Side-chain swaps in a minibinder against a plasmid stabilization protein

The target was a plasmid stabilization protein from Alphaproteobacteria, with the sequence: MRLEFSPAADADLAGIASFIARDNVPRALTFVDELQASCERLLEYPQSGTPRSEIREGLRSKPHGSYVIFYDVGPQVVRIQRILHGARDIGAILSVS

The starting design was a minibinder of 91 residues, with the sequence: IIDALPRILREYGVTDFRGALRALLQMLVLIQEIIRHHDAGDMAAVAADEAELAELIRENPHLEEVAREYRKQFKNPVVDEFFERKAGIPN

Modelled complex:
């Protein structure tokens, strides 16, 4: 089973890391490593996150500090779709028109 | 330089975006450590940091552009000397 990040999730991570690095470069690095490890644990326990079918069928979420990791599970893959700050309107951001 | 991270990563067309991001942050950490150890007079630690940074740049070619951006924005003599003489990254 493999771990994939969507382009949007890559951009989310880079933006968060950039935000942290403005004041604390070492913390930005540790955040990226911690976030990666948190996502890798989903390979061992893909169903451990909270189902979020109210947002999108098959979507799950996992908290990571003040952020929330949104992911889905395919046949041989865990796909990280977004990494968003927990105070944002997640439903509006992820909704499909 | 930090605001330019997404642009630099995009322009290099990296296939491992997260690995490239991590390497870039590692470079920035090592630059800070080089300056800190130099200011403290710990030249053995400076040499160790410089060796580690040189290896990182060799393994991660996109960091050459980051180094050039750093030199443009921050004219630090210690860091400039390292880039020019030990990493082969002229201004």
């Amino acid at each position: 089973m493999r771990l994939e990040f969507s382009p949007a999730a890559d951009a989310d991570l880079a933006g968060i890391a950039s935000f942290i690095a403005r004041d604390n470069v070492p913390r930005a690095l540790t955040f990226v490593d911690e976030l990666q490890a948190s996502c890798e644990r989903l390979l061992e326990y893909p169903q451990s996150g909270t189902p979020r079918s109210e947002i999108r069928e098959g979507l799950r979420s996992k908290p990571h500090g003040s952020y929330v990791i949104f992911y889905d599970v395919g046949p041989q893959v865990v796909r990280i779709q977004r990494i968003l700050h927990g105070a944002r309107d997640i439903g509006a951001i992820l909704s499909v028109s | 330089i930090i605001d330019a991270l997404p642009r630099i990563l995009r322009e290099y067309g990296v296939t491992d975006f997260r690995g490239a991001l991590r390497a870039l942050l590692q470079m920035l950490v090592l630059i800070q450590e080089i300056i800190r150890h130099h200011d403290a007079g710990d030249m053995a630690a400076v040499a160790a940091d410089e060796a580690e940074l040189a290896e990182l740049i060799r393994e991660n070619p996109h960091l050459e552009e980051v180094a050039r951006e750093y030199r443009k924005q921050f004219k630090n003599p210690v860091v400039d000397e390292f880039f020019e003489r030990k990493a082969g990254i002229p201004n």

The site was a largely helical surface of the target, bordered by the strand residues Leu3 and Phe5. Leu13, Ala14, Ala17, Val25, Pro26, Ala28, Leu29 and Val32 made it mostly nonpolar, while Asp10, Ser18, Asp33 and Gln36 offered polar partners. All structures and outcomes described here were computed, and none was tested experimentally.

The starting binder met this surface mainly through helix 2, using Phe17, Arg18, Leu21, Arg22, Leu25, Gln26, Val29 and Gln32, with Ile2 and Asp3 contributing from helix 1. Each trial made one or more swaps in the best binder so far, here called the parent sequence.

Trial 1 changed Asp3 to His, Arg18 to Lys and Gln26 to Arg. Versus the parent sequence, this variant was predicted to be the weaker binder. Arg18 had lain against the target's Phe5 and Leu13, with a salt bridge to Asp10 and a hydrogen bond to Gln36. Lysine, which has the charge but lacks the branched guanidinium group, only rested against the target's Val32 and Gln36. Position 3 also lost its salt bridge to the target's Arg22, and Arg26 only grazed the target's Leu29, so no single swap could be blamed.

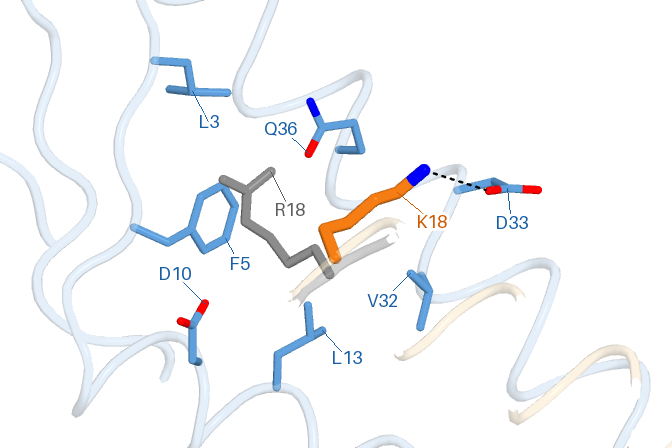
Arg18 to Lys, with the old side chain in gray, the new one in orange, and target residues including Asp10, Val32 and Gln36 in blue. Only one of the repeated predictions is pictured each time, with dashes for its possible hydrogen bonds; the text counts only contacts that most of the models share.

Trial 2 changed Phe17 to Leu in helix 2. The variant was expected to bind about as strongly as the parent sequence and was not kept. The ring had touched the target's Asp10 and Ala14, whereas leucine reached only Asp10, which suggested that this contact with Ala14 was dispensable.

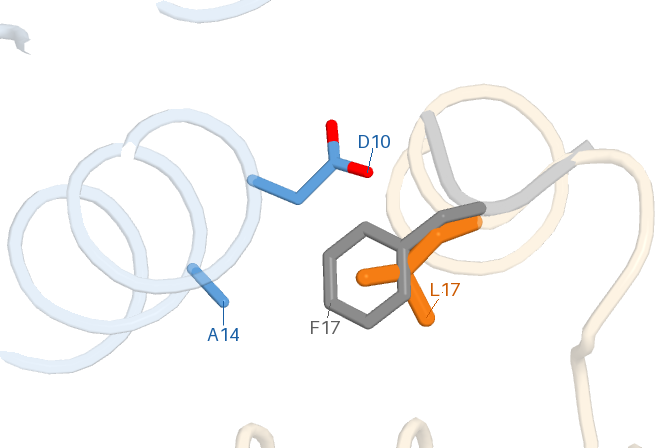
Phe17 to Leu beside the target's Asp10 and Ala14.

Trial 3 combined Leu5 to Thr, Phe17 to Arg and Arg18 to Asp. Relative to the parent sequence, it was predicted to bind far worse, and it could not be placed reliably on the target. Aspartate at position 18 would put a negative charge near the target's Asp10, the former partner of the arginine. Repulsion was a plausible cause, although the other two swaps also removed nonpolar side chains from helices 1 and 2.

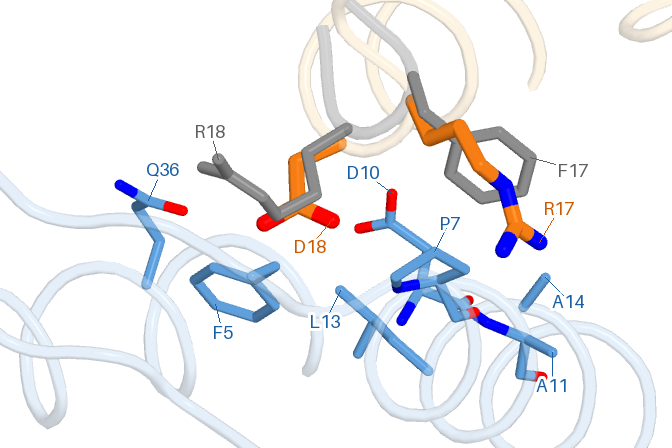
Arg18 to Asp and Phe17 to Arg, laid onto the earlier design's pose near the target's Phe5, Asp10, Leu13 and Ala14.

Trial 4 changed Ile2 to Val, Arg18 to Leu and Leu25 to Phe. The modelled effect on binding was probably neutral, and the parent sequence stayed. Leu18 touched the target's Phe5 and Gln36 but could form neither of the arginine's polar bonds. Phe25 kept the target's Ala28 and Leu29 and exchanged Val32 for Ala17 and Ala21, while Val2 lay against the target's Ala14 and Ser18. A broad ring over small alanines may have offset the loss at position 18, but neither swap was tried alone.

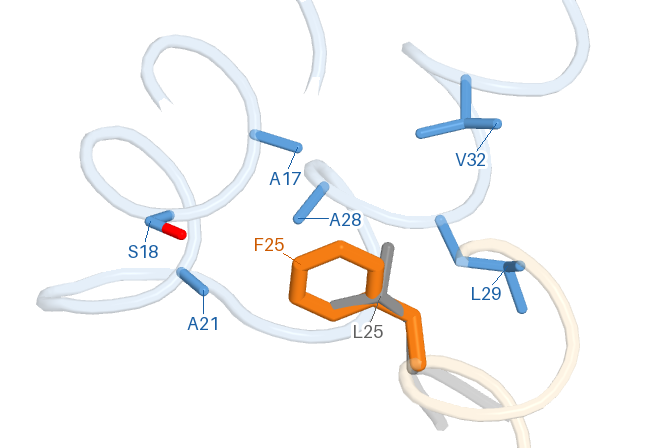
Leu25 to Phe among the target's Ala17, Ala21, Ala28, Leu29 and Val32.

Trial 5 changed Asp3 to Glu in helix 1. It gave a predicted gain in affinity and became the parent sequence. The contacts did not explain this: the longer acid gave up the salt bridge to the target's Arg22 and only brushed Ser18, and the binder's Ile2 lost its contact with the target's Ala21.

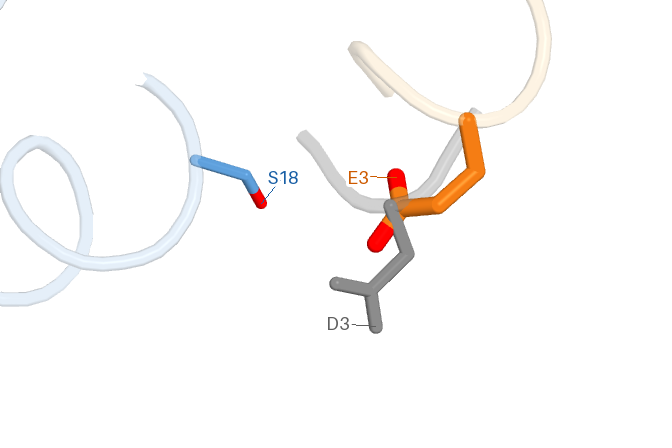
Asp3 to Glu near the target's Ser18, with the old binder laid onto the new pose.

Trial 6 changed Ile1 to Leu, Glu3 to Asp and Tyr12 to Gln. Against the parent sequence, the variant was predicted to be about an equally good binder, and it was set aside. None of the three new residues, in or just before helix 1, held a lasting contact with the target. Aspartate did not recover its earlier salt bridge, and its return had no evident cost in this company, so the advantage of Glu3 may have depended on context.

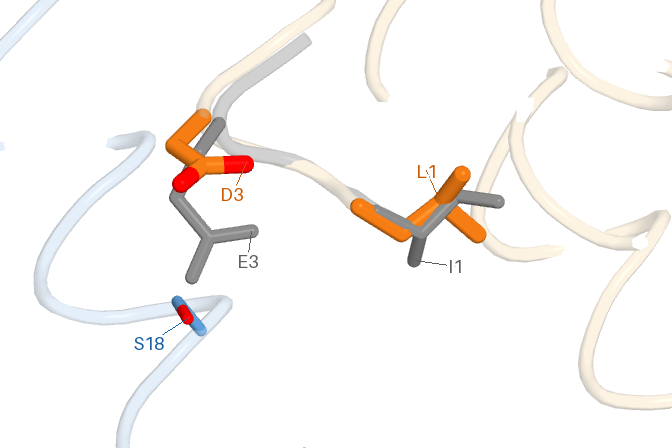
Glu3 to Asp and Ile1 to Leu, shown with the target's Ser18.

Trial 7 made three swaps in helix 2: Arg18 to Glu, Leu21 to Met and Leu28 to Ile. The variant was expected to bind much less strongly, and no dependable arrangement of the complex emerged. As in trial 3, an acid replaced the arginine that had paired with the target's Asp10, which again fitted charge repulsion. Altered packing at position 21, formerly against the target's Leu13 and Ala14, or at position 28 could also have contributed.

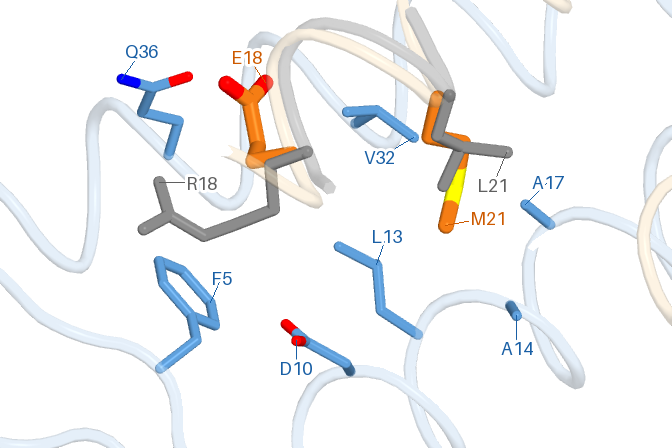
Arg18 to Glu and Leu21 to Met, with the target's Phe5, Asp10, Leu13, Ala14 and Gln36.

Trial 8 changed Leu21 to Asn alone. Compared with the parent sequence, it was predicted to bind worse. Leucine had sat against the target's Leu13 and Ala14, whereas asparagine only skimmed Ala14 and Ala17. These nonpolar side chains offer an amide no hydrogen bonds to replace those it makes with water, which probably explained the preference for leucine.

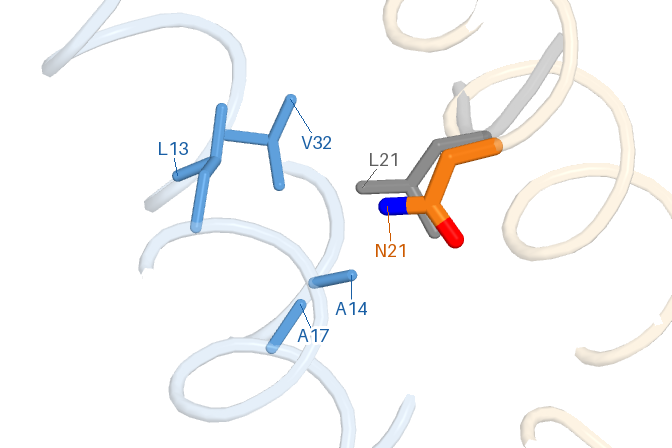
Leu21 to Asn facing the target's Leu13, Ala14, Ala17 and Val32.

Trial 9 changed Gln26 to Tyr in helix 2. In the model it made little difference to binding, and glutamine was retained. Both side chains leaned on the target's Leu29, and the larger ring found no additional partner.

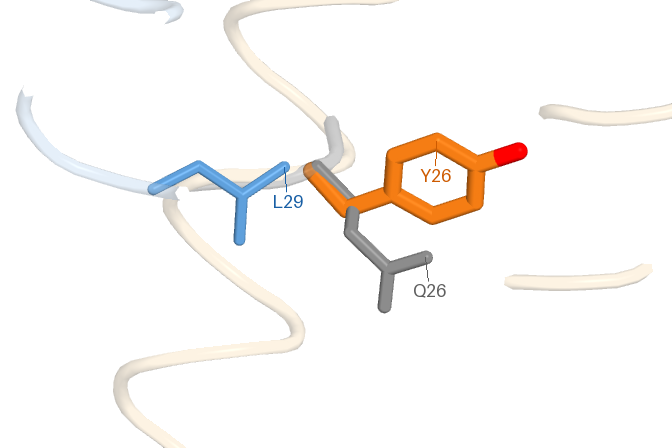
Gln26 to Tyr next to the target's Leu29.

Trial 10 combined Glu3 to Ile, Leu21 to Phe and Leu28 to Tyr. The result was a predicted loss of affinity. Phe21 met the target's Ala14 and Ala17 but no longer Leu13, and the binder's Leu25 lost the target's Val32, as though the ring fitted the space poorly. However, Ile3 held no contact and replaced a previously favorable residue, and Tyr28 added bulk at the margin, so the cause remained open.

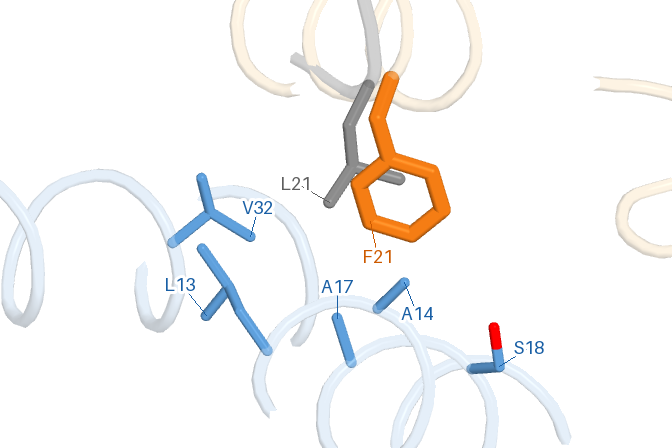
Leu21 to Phe with the target's Leu13, Ala14, Ala17, Ser18 and Val32.

Trial 11 changed Leu28 to Tyr by itself. Versus the parent sequence, this variant was modelled as the weaker binder. Either residue made only glancing contact with the target's Val25, so the interface offered no clear reason. Since this swap was unfavorable alone, the loss in trial 10 could not be assigned to Phe21.

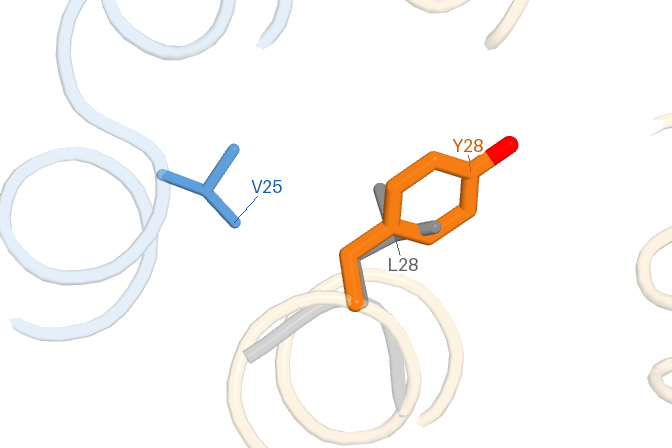
Leu28 to Tyr near the target's Val25.

Trial 12 changed Arg18 to Val, Leu25 to Ala and Gln32 to Arg. The variant was predicted to bind far less strongly, and its position on the target was uncertain. Valine could not reproduce the polar bonds of Arg18, and alanine was probably too short to cover the target's Ala28, Leu29 and Val32. The contrast with trial 4, where a nonpolar residue at 18 accompanied a larger one at 25, hinted that bulk at 25 mattered, although valine's poor fit to helices or the new charge at 32 may have played a part.

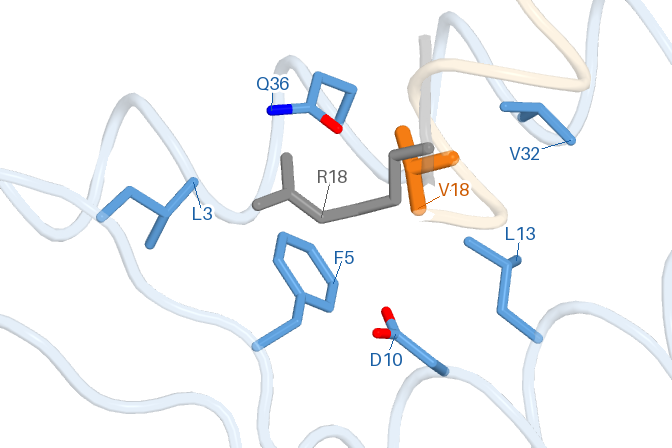
Arg18 to Val with the target's Phe5, Asp10, Leu13 and Gln36.

Trial 13 changed Ile1 to Leu, Gln32 to Glu and Ala54 to Lys. Relative to the parent sequence, it was predicted to bind better, and all three swaps were carried forward. Glu32 lay against the target's Val25 just as glutamine had, and neither the terminal Leu1 nor Lys54 in helix 3 held a contact with the target. The gain therefore had no visible source at the interface and could be credited only to the set.

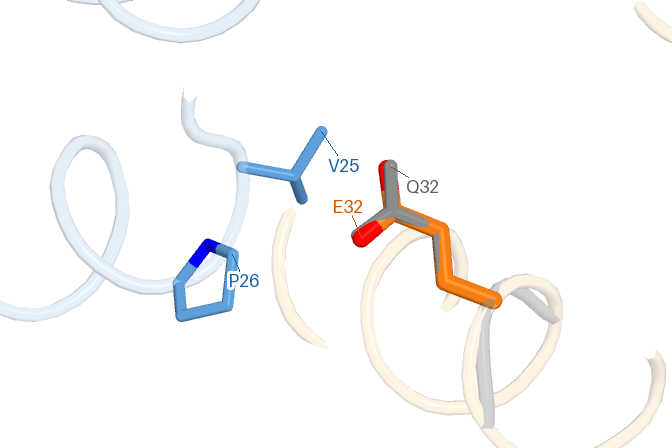
Gln32 to Glu beside the target's Val25 and Pro26.

Trial 14 changed Phe74 to Tyr in a loop of the binder. The computed effect was a probable impairment of binding. Neither ring engaged the target, and the binder's Ile2 even gained contacts with the target's Ala21 and Arg22 and a backbone hydrogen bond to Ser18. The contacts thus did not account for the loss, though the added hydroxyl may have disturbed the binder's own packing.

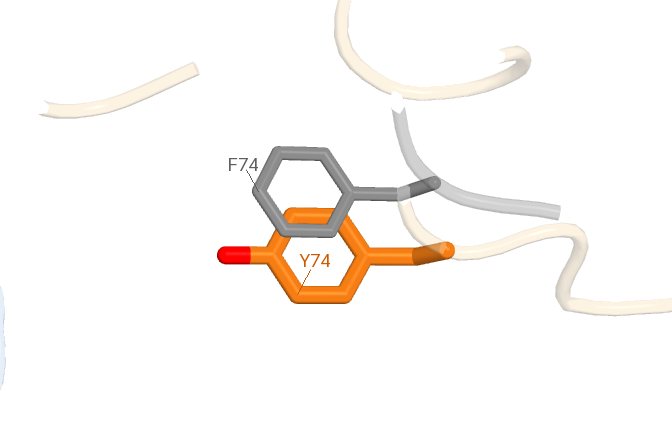
Phe74 to Tyr, with no target residue close enough to be drawn.

Trial 15 changed Phe17 to Lys, Arg18 to Tyr and Arg22 to His in helix 2. It brought a large predicted loss of affinity. Lys17 kept the target's Asp10 but lost Ala14, and Tyr18 left the target's Phe5, Asp10 and Leu13 to lie against Val32 and Gln36. His22 still touched the target's Leu29, and both it and Tyr18 made hydrogen bonds to the target's Asp33. Both salt bridges were gone, however, and these hydrogen bonds were plausibly poor substitutes beside two acidic residues.

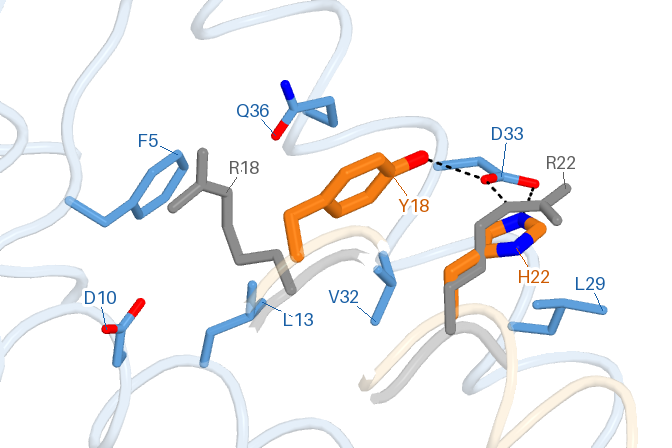
Arg18 to Tyr and Arg22 to His, with the target's Asp10, Leu29, Val32, Asp33 and Gln36.

Trial 16 combined Phe17 to Tyr, Leu28 to Ile and Glu32 to Ser. Set against the parent sequence, the variant was predicted to be much the weaker binder. Tyr17 kept the contacts of phenylalanine, and Ile28 settled against the target's Val25 while the short Ser32 lost it. Elsewhere, Arg18 lost its salt bridge to the target's Asp10, and Leu25 lost the target's Val32. Together the swaps may have shifted the seating of helix 2, at the expense of residues that had not been changed.

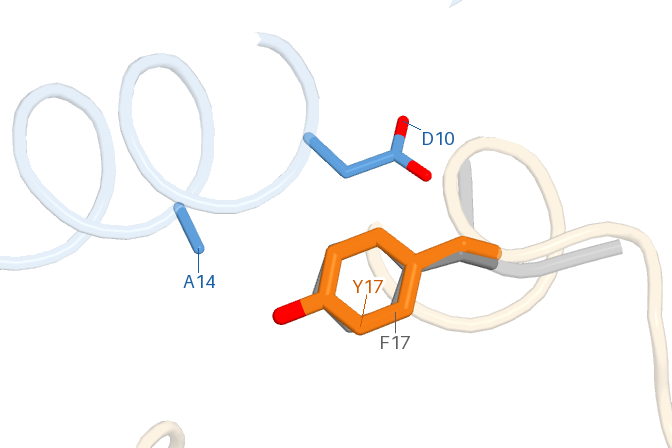
Phe17 to Tyr beside the target's Asp10 and Ala14.

Trial 17 changed Ala4 to Gln in helix 1. The variant was expected to bind less strongly. Neither residue stayed in touch with the target, and a regained contact between the binder's Ile2 and the target's Ala21 did not explain a loss. Alanine's strong preference for helices was one possible reason.

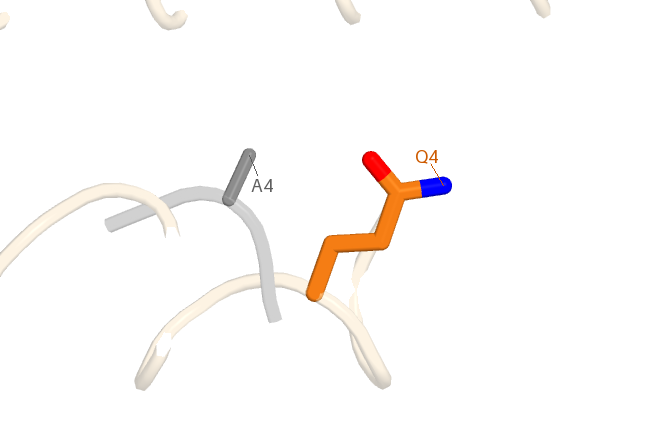
Ala4 to Gln, with the old binder laid onto the new pose and no target residue near enough to draw.

Trial 18 changed His62 to Phe in helix 4. Relative to the parent sequence, it was predicted to bind about the same, and it was not adopted. Neither side chain had a persistent partner on the target, and a new contact between the binder's Leu21 and the target's Ala17 brought no evident benefit.

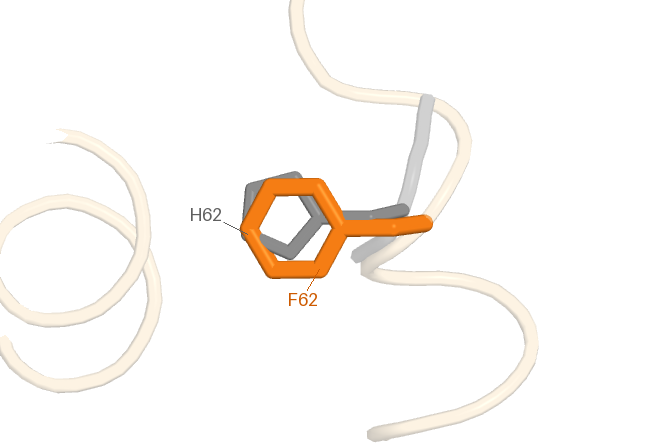
His62 to Phe, with no target residue within drawing distance.

Trial 19 changed Ala48 to Arg in helix 3. Its modelled effect on binding was probably neutral, and the parent sequence stood. Like the alanine, the arginine made no lasting contact, so its charge apparently found no partner on the target.

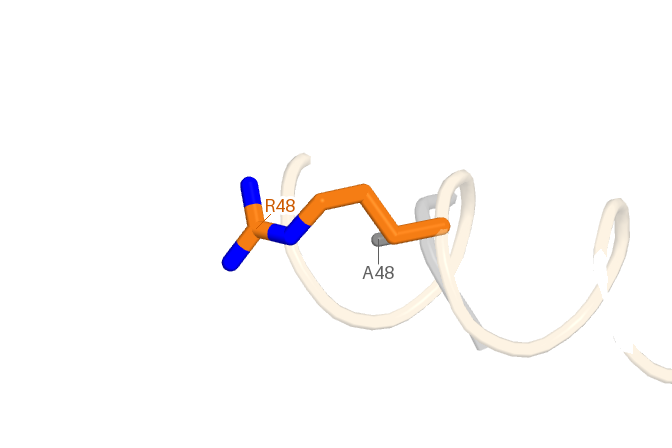
Ala48 to Arg, with no target residue close enough to appear.

The best design overall came from trial 13 and had the sequence: LIEALPRILREYGVTDFRGALRALLQMLVLIEEIIRHHDAGDMAAVAADEAELKELIRENPHLEEVAREYRKQFKNPVVDEFFERKAGIPN

It differed from the start by Ile1 to Leu, Asp3 to Glu, Gln32 to Glu and Ala54 to Lys. It was predicted to bind far better than the starting design, with a confidently modelled interface, although the central residues of that interface were unchanged.

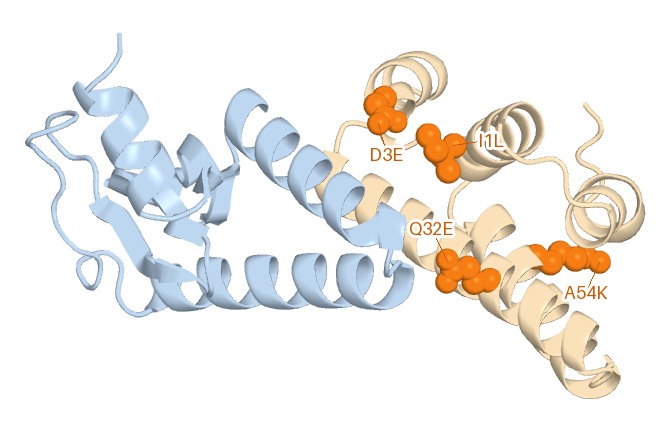
The final complex, with the target in pale blue, the binder in pale orange and the side chains that differ from the start as orange spheres.

Taken together, the predictions favored a binder helix that laid nonpolar side chains over the target's nonpolar surface and met its two aspartates with arginines. The binder's Leu21 covered the target's Leu13 and Ala14, its Leu25 covered Ala28, Leu29 and Val32, and its Val29 covered Val25 and Pro26, while Ile2 reached the target's Ser18 from helix 1. The binder's Arg18 and Arg22 paired with the target's Asp10 and Asp33, respectively, and each also supplied nonpolar packing. Neither arginine was swapped alone, and leucine at 18 was tolerated together with Val2 and Phe25. Position 17 accepted phenylalanine or leucine, and position 26 glutamine or tyrosine.

The predictions also favored Glu3 and the combination of Leu1, Glu32 and Lys54, for reasons the contacts did not reveal. They disfavored a polar amide at 21, tyrosine at 28, and combinations that put an acid at 18, removed both arginines, shrank positions 18 and 25 together, or joined Tyr17, Ile28 and Ser32. Off the contact surface they preferred the binder's Ala4 to glutamine and its Phe74 to tyrosine, so a residue without a partner on the target could not be assumed free to change.